The target is an acyl carrier protein from Cyanophyceae, the cyanobacteria, and the binder is a nanobody. The effects on binding described here, like the structures, are predicted by computer and have not been measured in a laboratory.

Target sequence: MSNQPLTTLEKSTITSEIVSLILANVRDIAEEQDIEISDNLDENTPLFGKHGLFDSLGLVSLVVAVEEAIADKYGVTVSLADEKAMSQKHSPYRNISSLAEYASSLIPTET

Starting nanobody: QVQLVESGGGLVQPGRSLRLSCAASGYTSSPFLMAWYRQAPGKQRELVASILLGGYAEYADSVKGRFTISRDNGKNTVYLQMNSLKPEDTAVYYCNVNLSNYWGQGTQVTVSS

Co-folded model of the target and the binder:
Amino acid sequence: MSNQPLTTLEKSTITSEIVSLILANVRDIAEEQDIEISDNLDENTPLFGKHGLFDSLGLVSLVVAVEEAIADKYGVTVSLADEKAMSQKHSPYRNISSLAEYASSLIPTET
Amino acid sequence: QVQLVESGGGLVQPGRSLRLSCAASGYTSSPFLMAWYRQAPGKQRELVASILLGGYAEYADSVKGRFTISRDNGKNTVYLQMNSLKPEDTAVYYCNVNLSNYWGQGTQVTVSS
């Protein structure tokens, strides 16, 4: 196995963990809102917009739940629902992968 | 601490218009989602309209085409322009930020002959 920089591997692992957190929360919120979802839900699943699973209320519910899960798992407070997130050139709310990448970018790695 | 102050309600005849305002204070930045809900006597509070920070708005079917939600991010204020009012629109109207559990006193809208 090749040696990778610890920061690069650590960030990749964090992103994968956040994808899993988001997937779990998507399933919970969809069940609460009677939204039918495929058993094949994955990181390419659209969240918000033309083909997204959620309207604005569903999106806010998801973002709040993911912020809470990140605080519980990593001990950090991040905001996924503010002007900075909304002003991104490529929306973090497009799909699960884009939200996970954005959220991962906000988690401090070793100083 | 967060405070929500609704205003602009009143008694009007069917077919008339009202404009509601809600000022949100206690926020350091513009709220991500602002929304209007209403509650008629004996009924559950229901969503009327919502608007994201970027201006994307959504409406309950019963008000589409008659109501317009808007926001002023510099003032953290959300508005509801209510045109072609019907007796069925009679309710206390509340604003809400980010689906929080904070609710103000609301503003009464009564549409009656």
């Amino acid at each position: 196995m090749s040696n990778q920089p610890l920061t690069t591997l650590e960030k990749s692992t964090i992103t994968s963990e956040i994808v899993s957190l988001i997937l779990a929360n998507v399933r919970d919120i969809a069940e609460e809102q009677d939204i039918e979802i495929s058993d094949n839900l994955d990181e390419n699943t659209p969240l918000f917009g033309k083909h997204g699973l959620f309207d604005s209320l569903g999106l806010v519910s998801l973002v709040v739940a993911v912020e809470e899960a990140i605080a519980d798992k990593y001990g950090v407070t991040v905001s996924l629902a503010d002007e900075k997130a909304m002003s991104q050139k490529h929306s973090p709310y497009r799909n699960i992968s884009s939200l996970a990448e954005y959220a991962s970018s906000l988690i401090p790695t070793e100083t | 601490q967060v405070q929500l102050v609704e205003s602009g309600g009143g008694l009007v005849q069917p077919g008339r218009s009202l404009r509601l305002s809600c000022a949100a204070s206690g926020y350091t930045s513009s709220p991500f989602l602002m929304a209007w809900y209403r509650q008629a006597p004996g009924k559950q509070r229901e969503l009327v309209a919502s608007i994201l920070l970027g201006g994307y708005a959504e409406y309950a079917d019963s008000v589409k085409g008659r109501f317009t939600i808007s926001r002023d991010n510099g003032k953290n204020t959300v508005y509801l322009q209510m045109n072609s009012l019907k007796p069925e629109d009679t309710a206390v109207y509340y604003c809400n930020v980010n689906l929080s559990n904070y609710w103000g006193q609301g503003t009464q809208v009564t549409v009656s002959s």

Residues are numbered sequentially along each chain, without an antibody numbering scheme. The target's site includes helix residues S56, L57, V60, S61, V64, E83 and M86, and loop residues F48, D55, A81, D82 and Y93, so it mixes hydrophobic and acidic side chains. The nanobody meets it mainly through its three binding loops, with S30, F32 and L33 in CDR1, L52, L53, Y56 and E58 in CDR2, and L99 in CDR3. Each trial alters the working design, meaning the best so far, and is compared with it.

Q: What happens when the binder's CDR2 takes G to I at position 54 and E to A at position 58?

A: Predicted binding is much weaker, and neither swap is kept. G54 only grazes the target's M86, while E58, despite lying near the like-charged D55, hydrogen bonds to the side chain and backbone of the target's S56. The variant cannot be placed reliably. Alanine cannot make those bonds, but the bulk added at 54 could also be responsible.

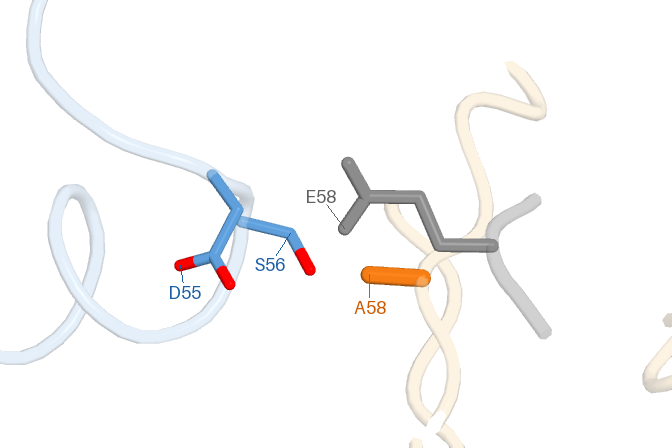
E to A at position 58 beside D55 and S56, with the old side chain gray, the new one orange and target residues blue. Dashes in these pictures mark polar contacts in a single prediction; the description keeps to bonds found in a majority of the models.

Q: How does the binder fare with Y to I at position 56 and N to S at position 98?

A: It stays unchanged, since the pair gives weaker predicted binding. Y56 rests against the target's F48, and N98 in CDR3 just brushes V60. The variant's position is uncertain; losing a ring-to-ring contact may matter, though the swaps cannot be separated.

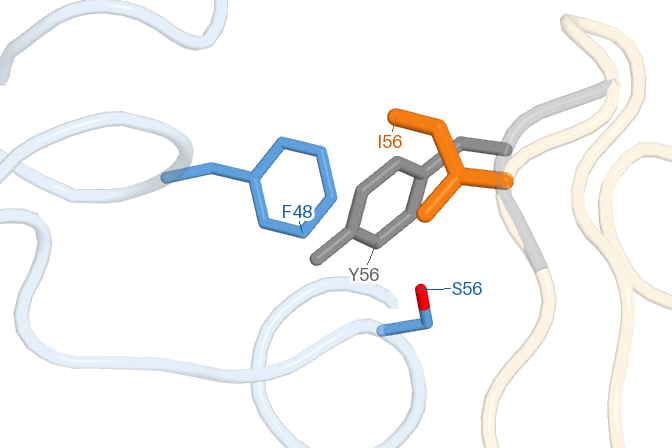
Y to I at position 56, with the target's F48 and S56.

Q: What about L to F at position 52 alone?

A: Binding is predicted to be weaker, so leucine stays. The binder's L52 nestles against the target's F48 and S56. No dependable arrangement emerges with phenylalanine, whose larger, rigid ring may not fit there.

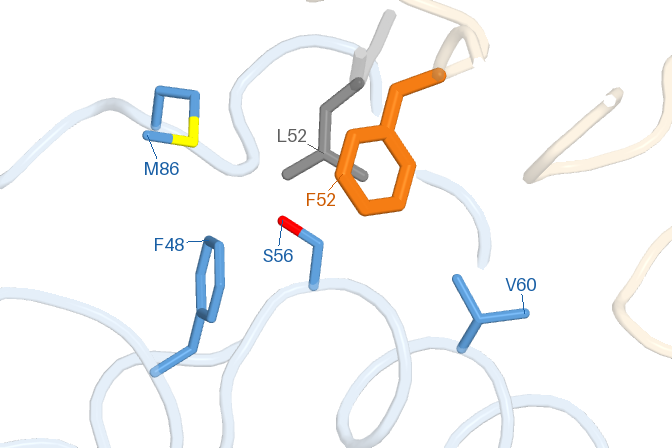
L to F at position 52, near the target's F48, S56, V60 and M86.

Q: What follows from F to L at position 32 together with Y to F at position 56?

A: Predicted binding is much stronger, and this becomes the working design. The binder's F32 touches the target's L59, V60, A81, M86 and Y93. Leucine gives up L59 and M86 but adds a backbone-to-backbone hydrogen bond with A81, while F56 keeps the contact with F48 without a hydroxyl.

Elsewhere, the binder's S29 reaches D82, S30 pairs its backbone with that of E83, and N98 hydrogen bonds to the backbone of A81, though L33 leaves L57. A smaller residue at 32 may let CDR1 settle against the target's backbone, but this trial cannot divide the credit.

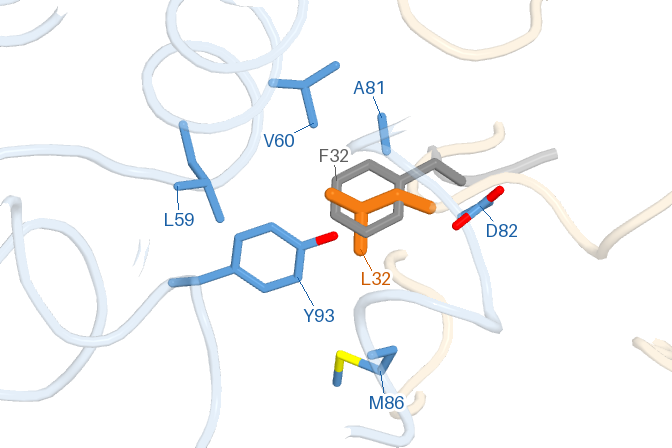
F to L at position 32, among the target's L59, V60, A81, M86 and Y93.

Q: And L to W at position 32?

A: The prediction is for much weaker binding, and L32 remains. Leucine fits against the target's V60, A81 and Y93, whereas the tryptophan variant has no trustworthy placement. Its double ring is probably too bulky.

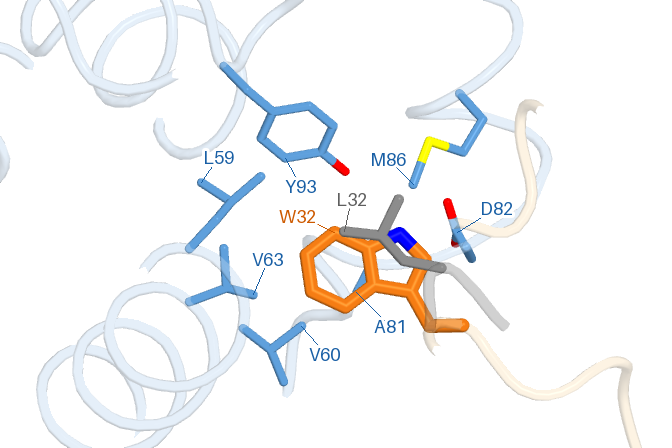
L to W at position 32, with the target's V60, A81, M86 and Y93.

Q: What does S to L at position 30 do?

A: It gives stronger predicted binding and joins the working design. Like serine, leucine lies against the target's E83 and shares a backbone hydrogen bond with it, and the binder's S29 now hydrogen bonds to D82. Leucine may cover more of the glutamate's carbon chain and steady the loop.

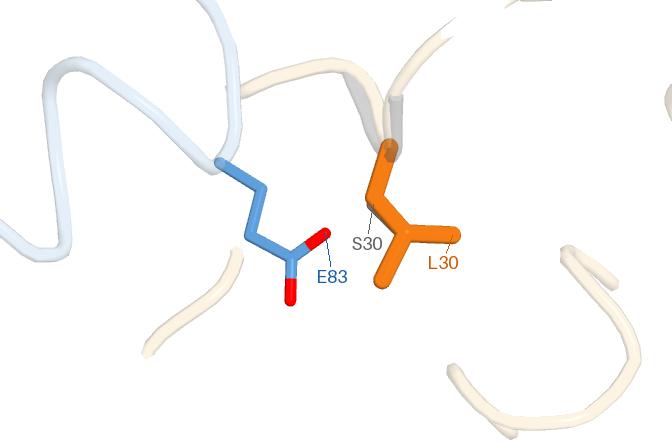
S to L at position 30, beside the target's E83.

Q: How do S to Y at position 29 and L to M at position 32 compare?

A: With these, predicted binding is much weaker, and both are dropped. Y29 touches the target's D82 and K84 but loses serine's hydrogen bond to D82. M32 keeps leucine's contacts and adds L59 and M86. Touching more of the target is evidently not enough, and the lost bond is one possible cause.

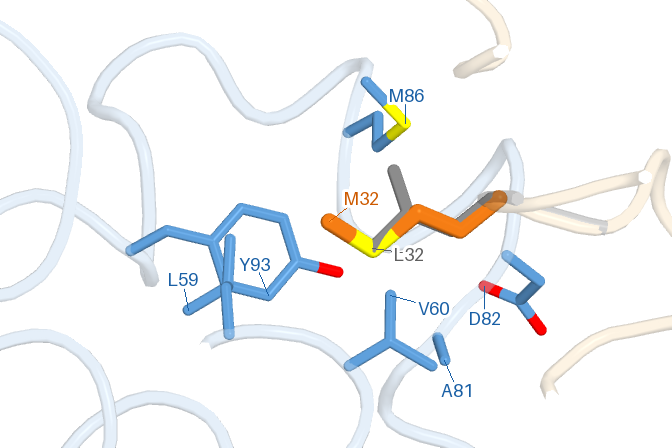
L to M at position 32, among the target's L59, V60, A81, M86 and Y93.

Q: What comes of L to E at position 32 with L to I at position 53?

A: Much weaker predicted binding rules the pair out. The binder's L32 has a largely hydrophobic setting, and L53 leans on the target's E83 and M86. The variant's placement is unreliable. Burying a negative charge near the target's D82 is likely to be costly, although isoleucine may contribute.

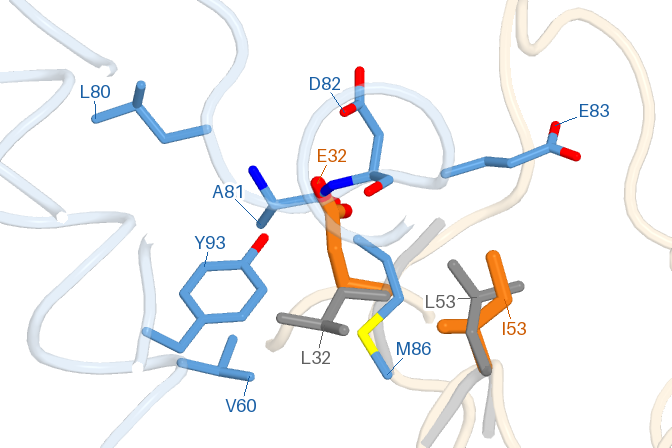
L to E at position 32 and L to I at position 53, laid onto the earlier design's pose near the target's V60, A81, E83 and M86.

Q: What if L to I at position 53 comes with L to R at position 33?

A: The variant is predicted to bind much more weakly and is set aside. The binder's L33 touches the target's V60, an unpromising partner for charged arginine. With no reliable arrangement to inspect, the blame could also lie with I53.

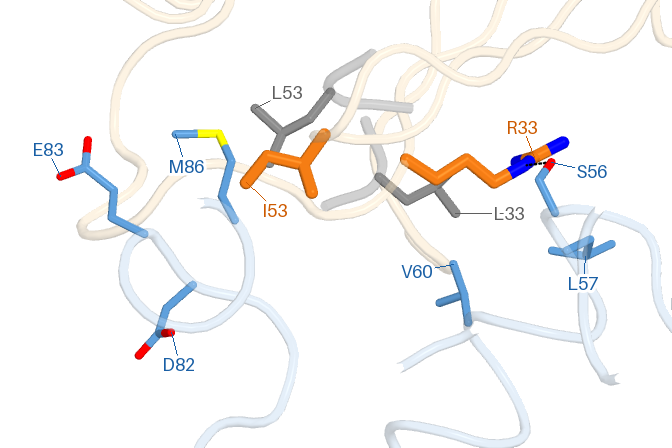
L to R at position 33 and L to I at position 53, near the target's L57, V60, E83 and M86.

Q: What is the effect of L to Y at position 52 plus L to G at position 99?

A: Predicted binding becomes much weaker, so both leucines stay. L52 meets the target's F48 and S56, and L99 covers L57, V60 and S61. The variant finds no convincing fit, perhaps because tyrosine crowds one spot while glycine leaves the other bare.

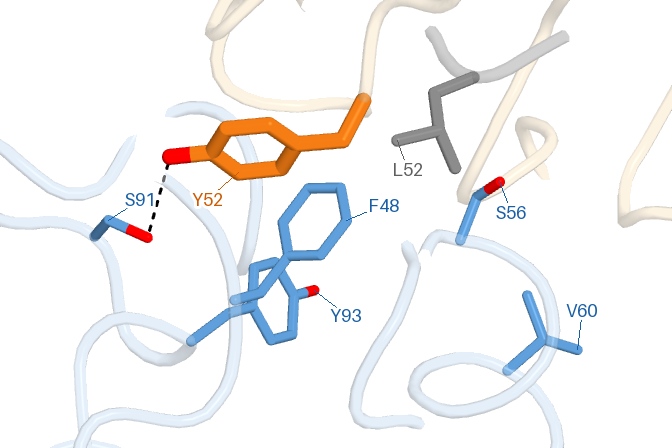
L to Y at position 52, with the target's F48, S56, V60 and Y93.

Q: And L to Y at position 52 by itself?

A: Predicted binding is again much weaker, and the swap is discarded. Tyrosine alone is enough to make the placement uncertain. As with phenylalanine, the space by the target's F48 and S56 seems unsuited to a ring.

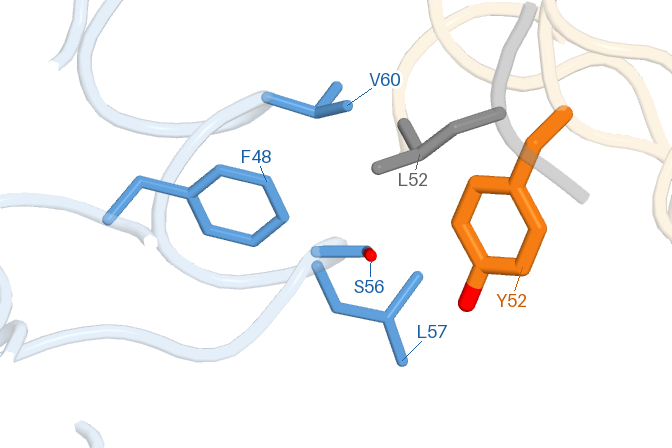
L to Y at position 52, near the target's F48, S56, L57 and V60.

Q: What happens with S to L at position 29 and L to W at position 32?

A: The working design stands, as predicted binding is much weaker and the variant cannot be placed with confidence. Leucine cannot reproduce serine's hydrogen bond to the target's D82, but W32 has already done poorly alone, so little is learned about position 29.

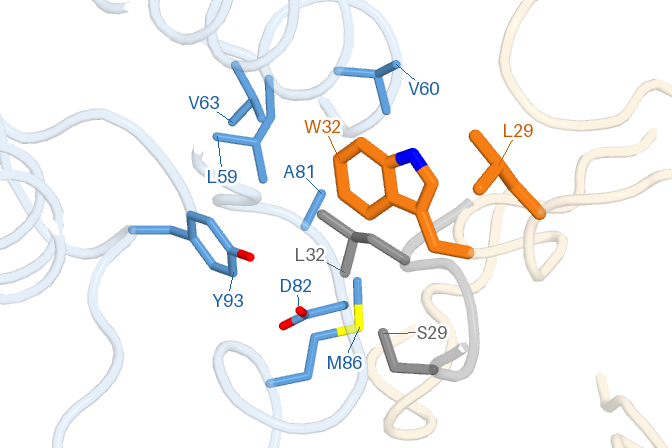
S to L at position 29 and L to W at position 32, with the target's V60, A81, D82 and Y93.

Q: What does L to F at position 32 do in the present working design?

A: Restoring the starting residue makes predicted binding much weaker, so leucine is retained. F32 regains the target's L59 and M86, and the binder's L33 regains L57. However, the backbone bonds to A81 and E83 vanish, and S29 loses D82 altogether. This single swap supports the idea that the ring holds CDR1 away from its hydrogen-bonding partners.

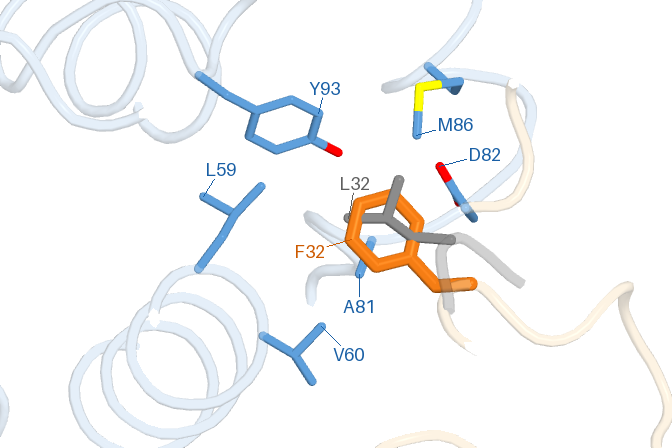
L to F at position 32, among the target's L59, V60, A81, D82, M86 and Y93.

Q: How about S to Q at position 29 and S to Y at position 50?

A: Together they yield much weaker predicted binding and are not kept. Q29 touches the target's D82 without the hydrogen bond. In CDR2, S50 hardly reaches the target's L57, while Y50 presses on S56 and L57. The binder's L32 gains M86 and E58 moves away from D55, but L52 loses F48 and L99 loses S61. Tyrosine may displace its neighbours, though either swap could be at fault.

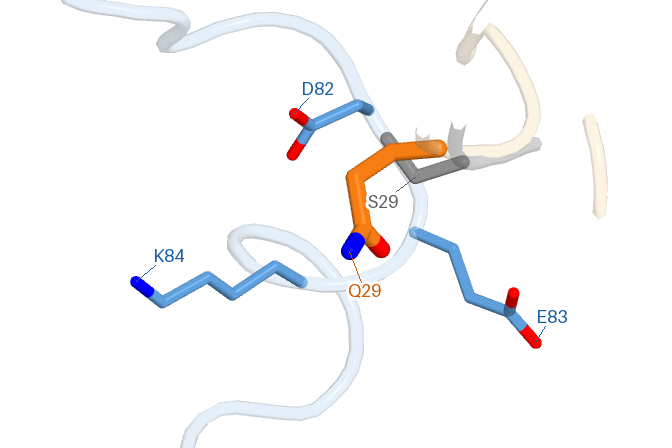
S to Q at position 29, beside the target's D82, E83 and K84.

Q: What results from G to D at position 54 and L to V at position 99?

A: Predicted binding is stronger, and both enter the working design. D54 makes fuller contact with the target's M86 than glycine does, and V99 keeps L57 and V60 while releasing S61. The binder's L32 gains M86, L33 gains L57 and N98 settles against V60, as framework residue L47 leaves L57. Shorter valine may let its neighbours sit closer, but neither swap is tested alone.

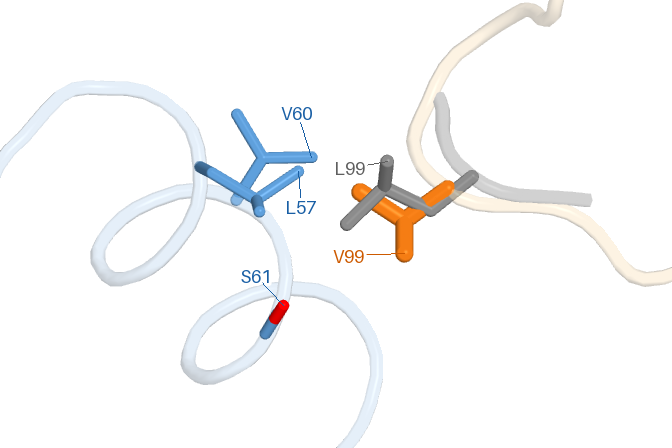
L to V at position 99, with the target's L57, V60 and S61.

Q: What about N to I at position 98 with V to A at position 99?

A: Binding is predicted to be much weaker, and the pair is rejected. The binder's N98 touches the target's V60 and hydrogen bonds to the backbone of A81, while V99 covers L57 and V60. No reliable arrangement is found. Isoleucine lacks the amide for that bond and alanine offers less hydrophobic surface, so both could contribute.

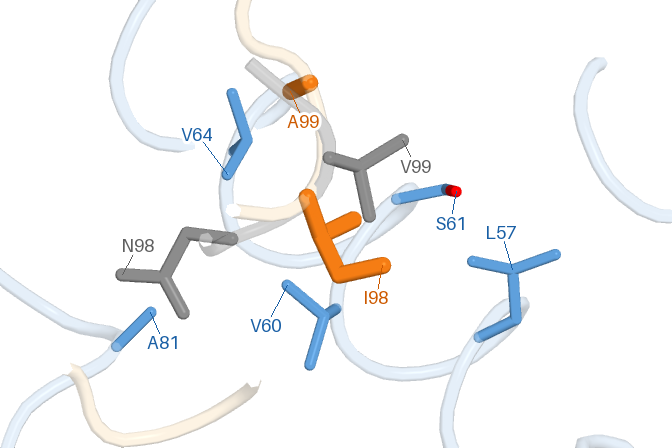
N to I at position 98 and V to A at position 99, laid onto the earlier design's pose by the target's L57, V60 and A81.

Q: How does the binder respond to L to I at position 30 and L to F at position 53?

A: Its predicted binding is weaker, so the leucines remain. I30 preserves the contact and backbone bond with the target's E83, and F53 still meets E83 and M86. The contacts do not explain the difference.

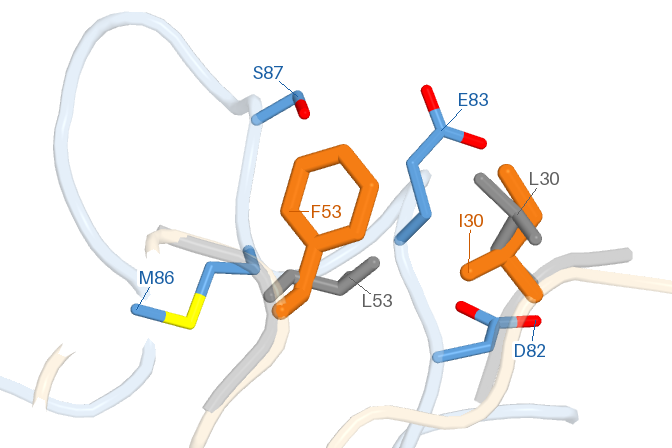
L to I at position 30 and L to F at position 53, near the target's D82, E83 and M86.

Q: What does V to W at position 99 bring?

A: It brings much weaker predicted binding, and valine stays. V99 sits against the target's L57 and V60, while the tryptophan variant has no dependable placement, probably because it needs more room than this helix surface allows.

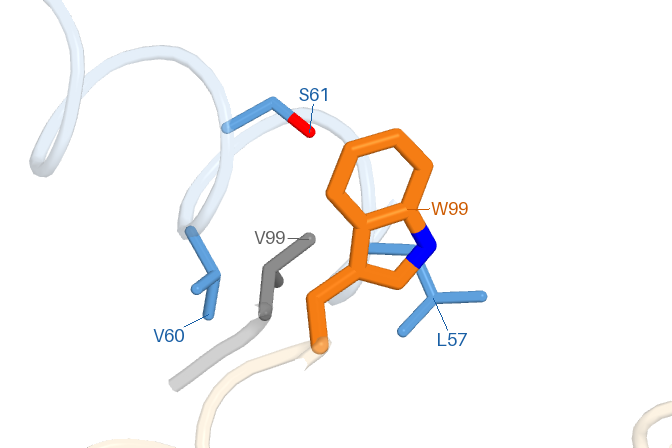
V to W at position 99, beside the target's L57, V60 and S61.

The best design overall carries S to L at position 30, F to L at position 32, G to D at position 54, Y to F at position 56 and L to V at position 99. Its predicted binding is much stronger than the starting nanobody's, and its interface is modelled with confidence.

Final nanobody: QVQLVESGGGLVQPGRSLRLSCAASGYTSLPLLMAWYRQAPGKQRELVASILLDGFAEYADSVKGRFTISRDNGKNTVYLQMNSLKPEDTAVYYCNVNVSNYWGQGTQVTVSS

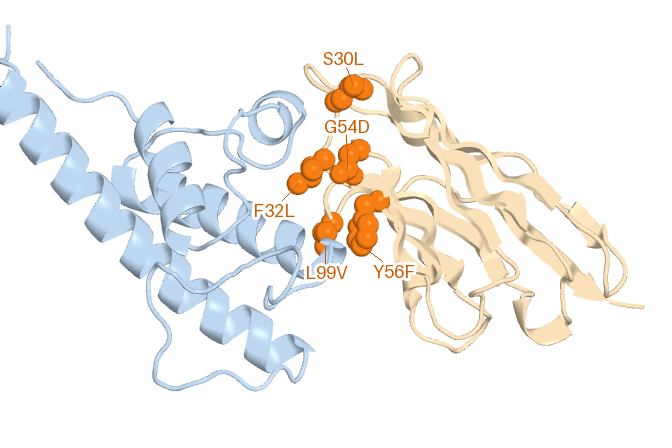
The whole final complex, with the target pale blue, the binder pale orange and the side chains that differ from the start as orange spheres.

For this target, the predictions favor modestly sized hydrophobic side chains supported by hydrogen bonds. The clearest preferences are for leucine at binder position 32, against the target's V60, A81, M86 and Y93, and at 52, against F48 and S56. Leucine also suits position 30, beside E83. The favored design covers the target's L57 and V60 with L33 and V99, F48 with F56, and M86 with L53 and D54, though the evidence for these choices comes mostly from paired swaps.

Its hydrogen bonds run from the binder's backbone at 30 and 32 to the target's E83 and A81, from S29 to D82, from N98 to the backbone of A81, and from E58 to S56. The predictions argue against aromatic rings at 32 and 52 and tryptophan at 99. Less certainly, they discourage charges at 32 and 33, larger residues at 29 and 50, very small ones at 99, and any extra contact gained at the expense of those hydrogen bonds.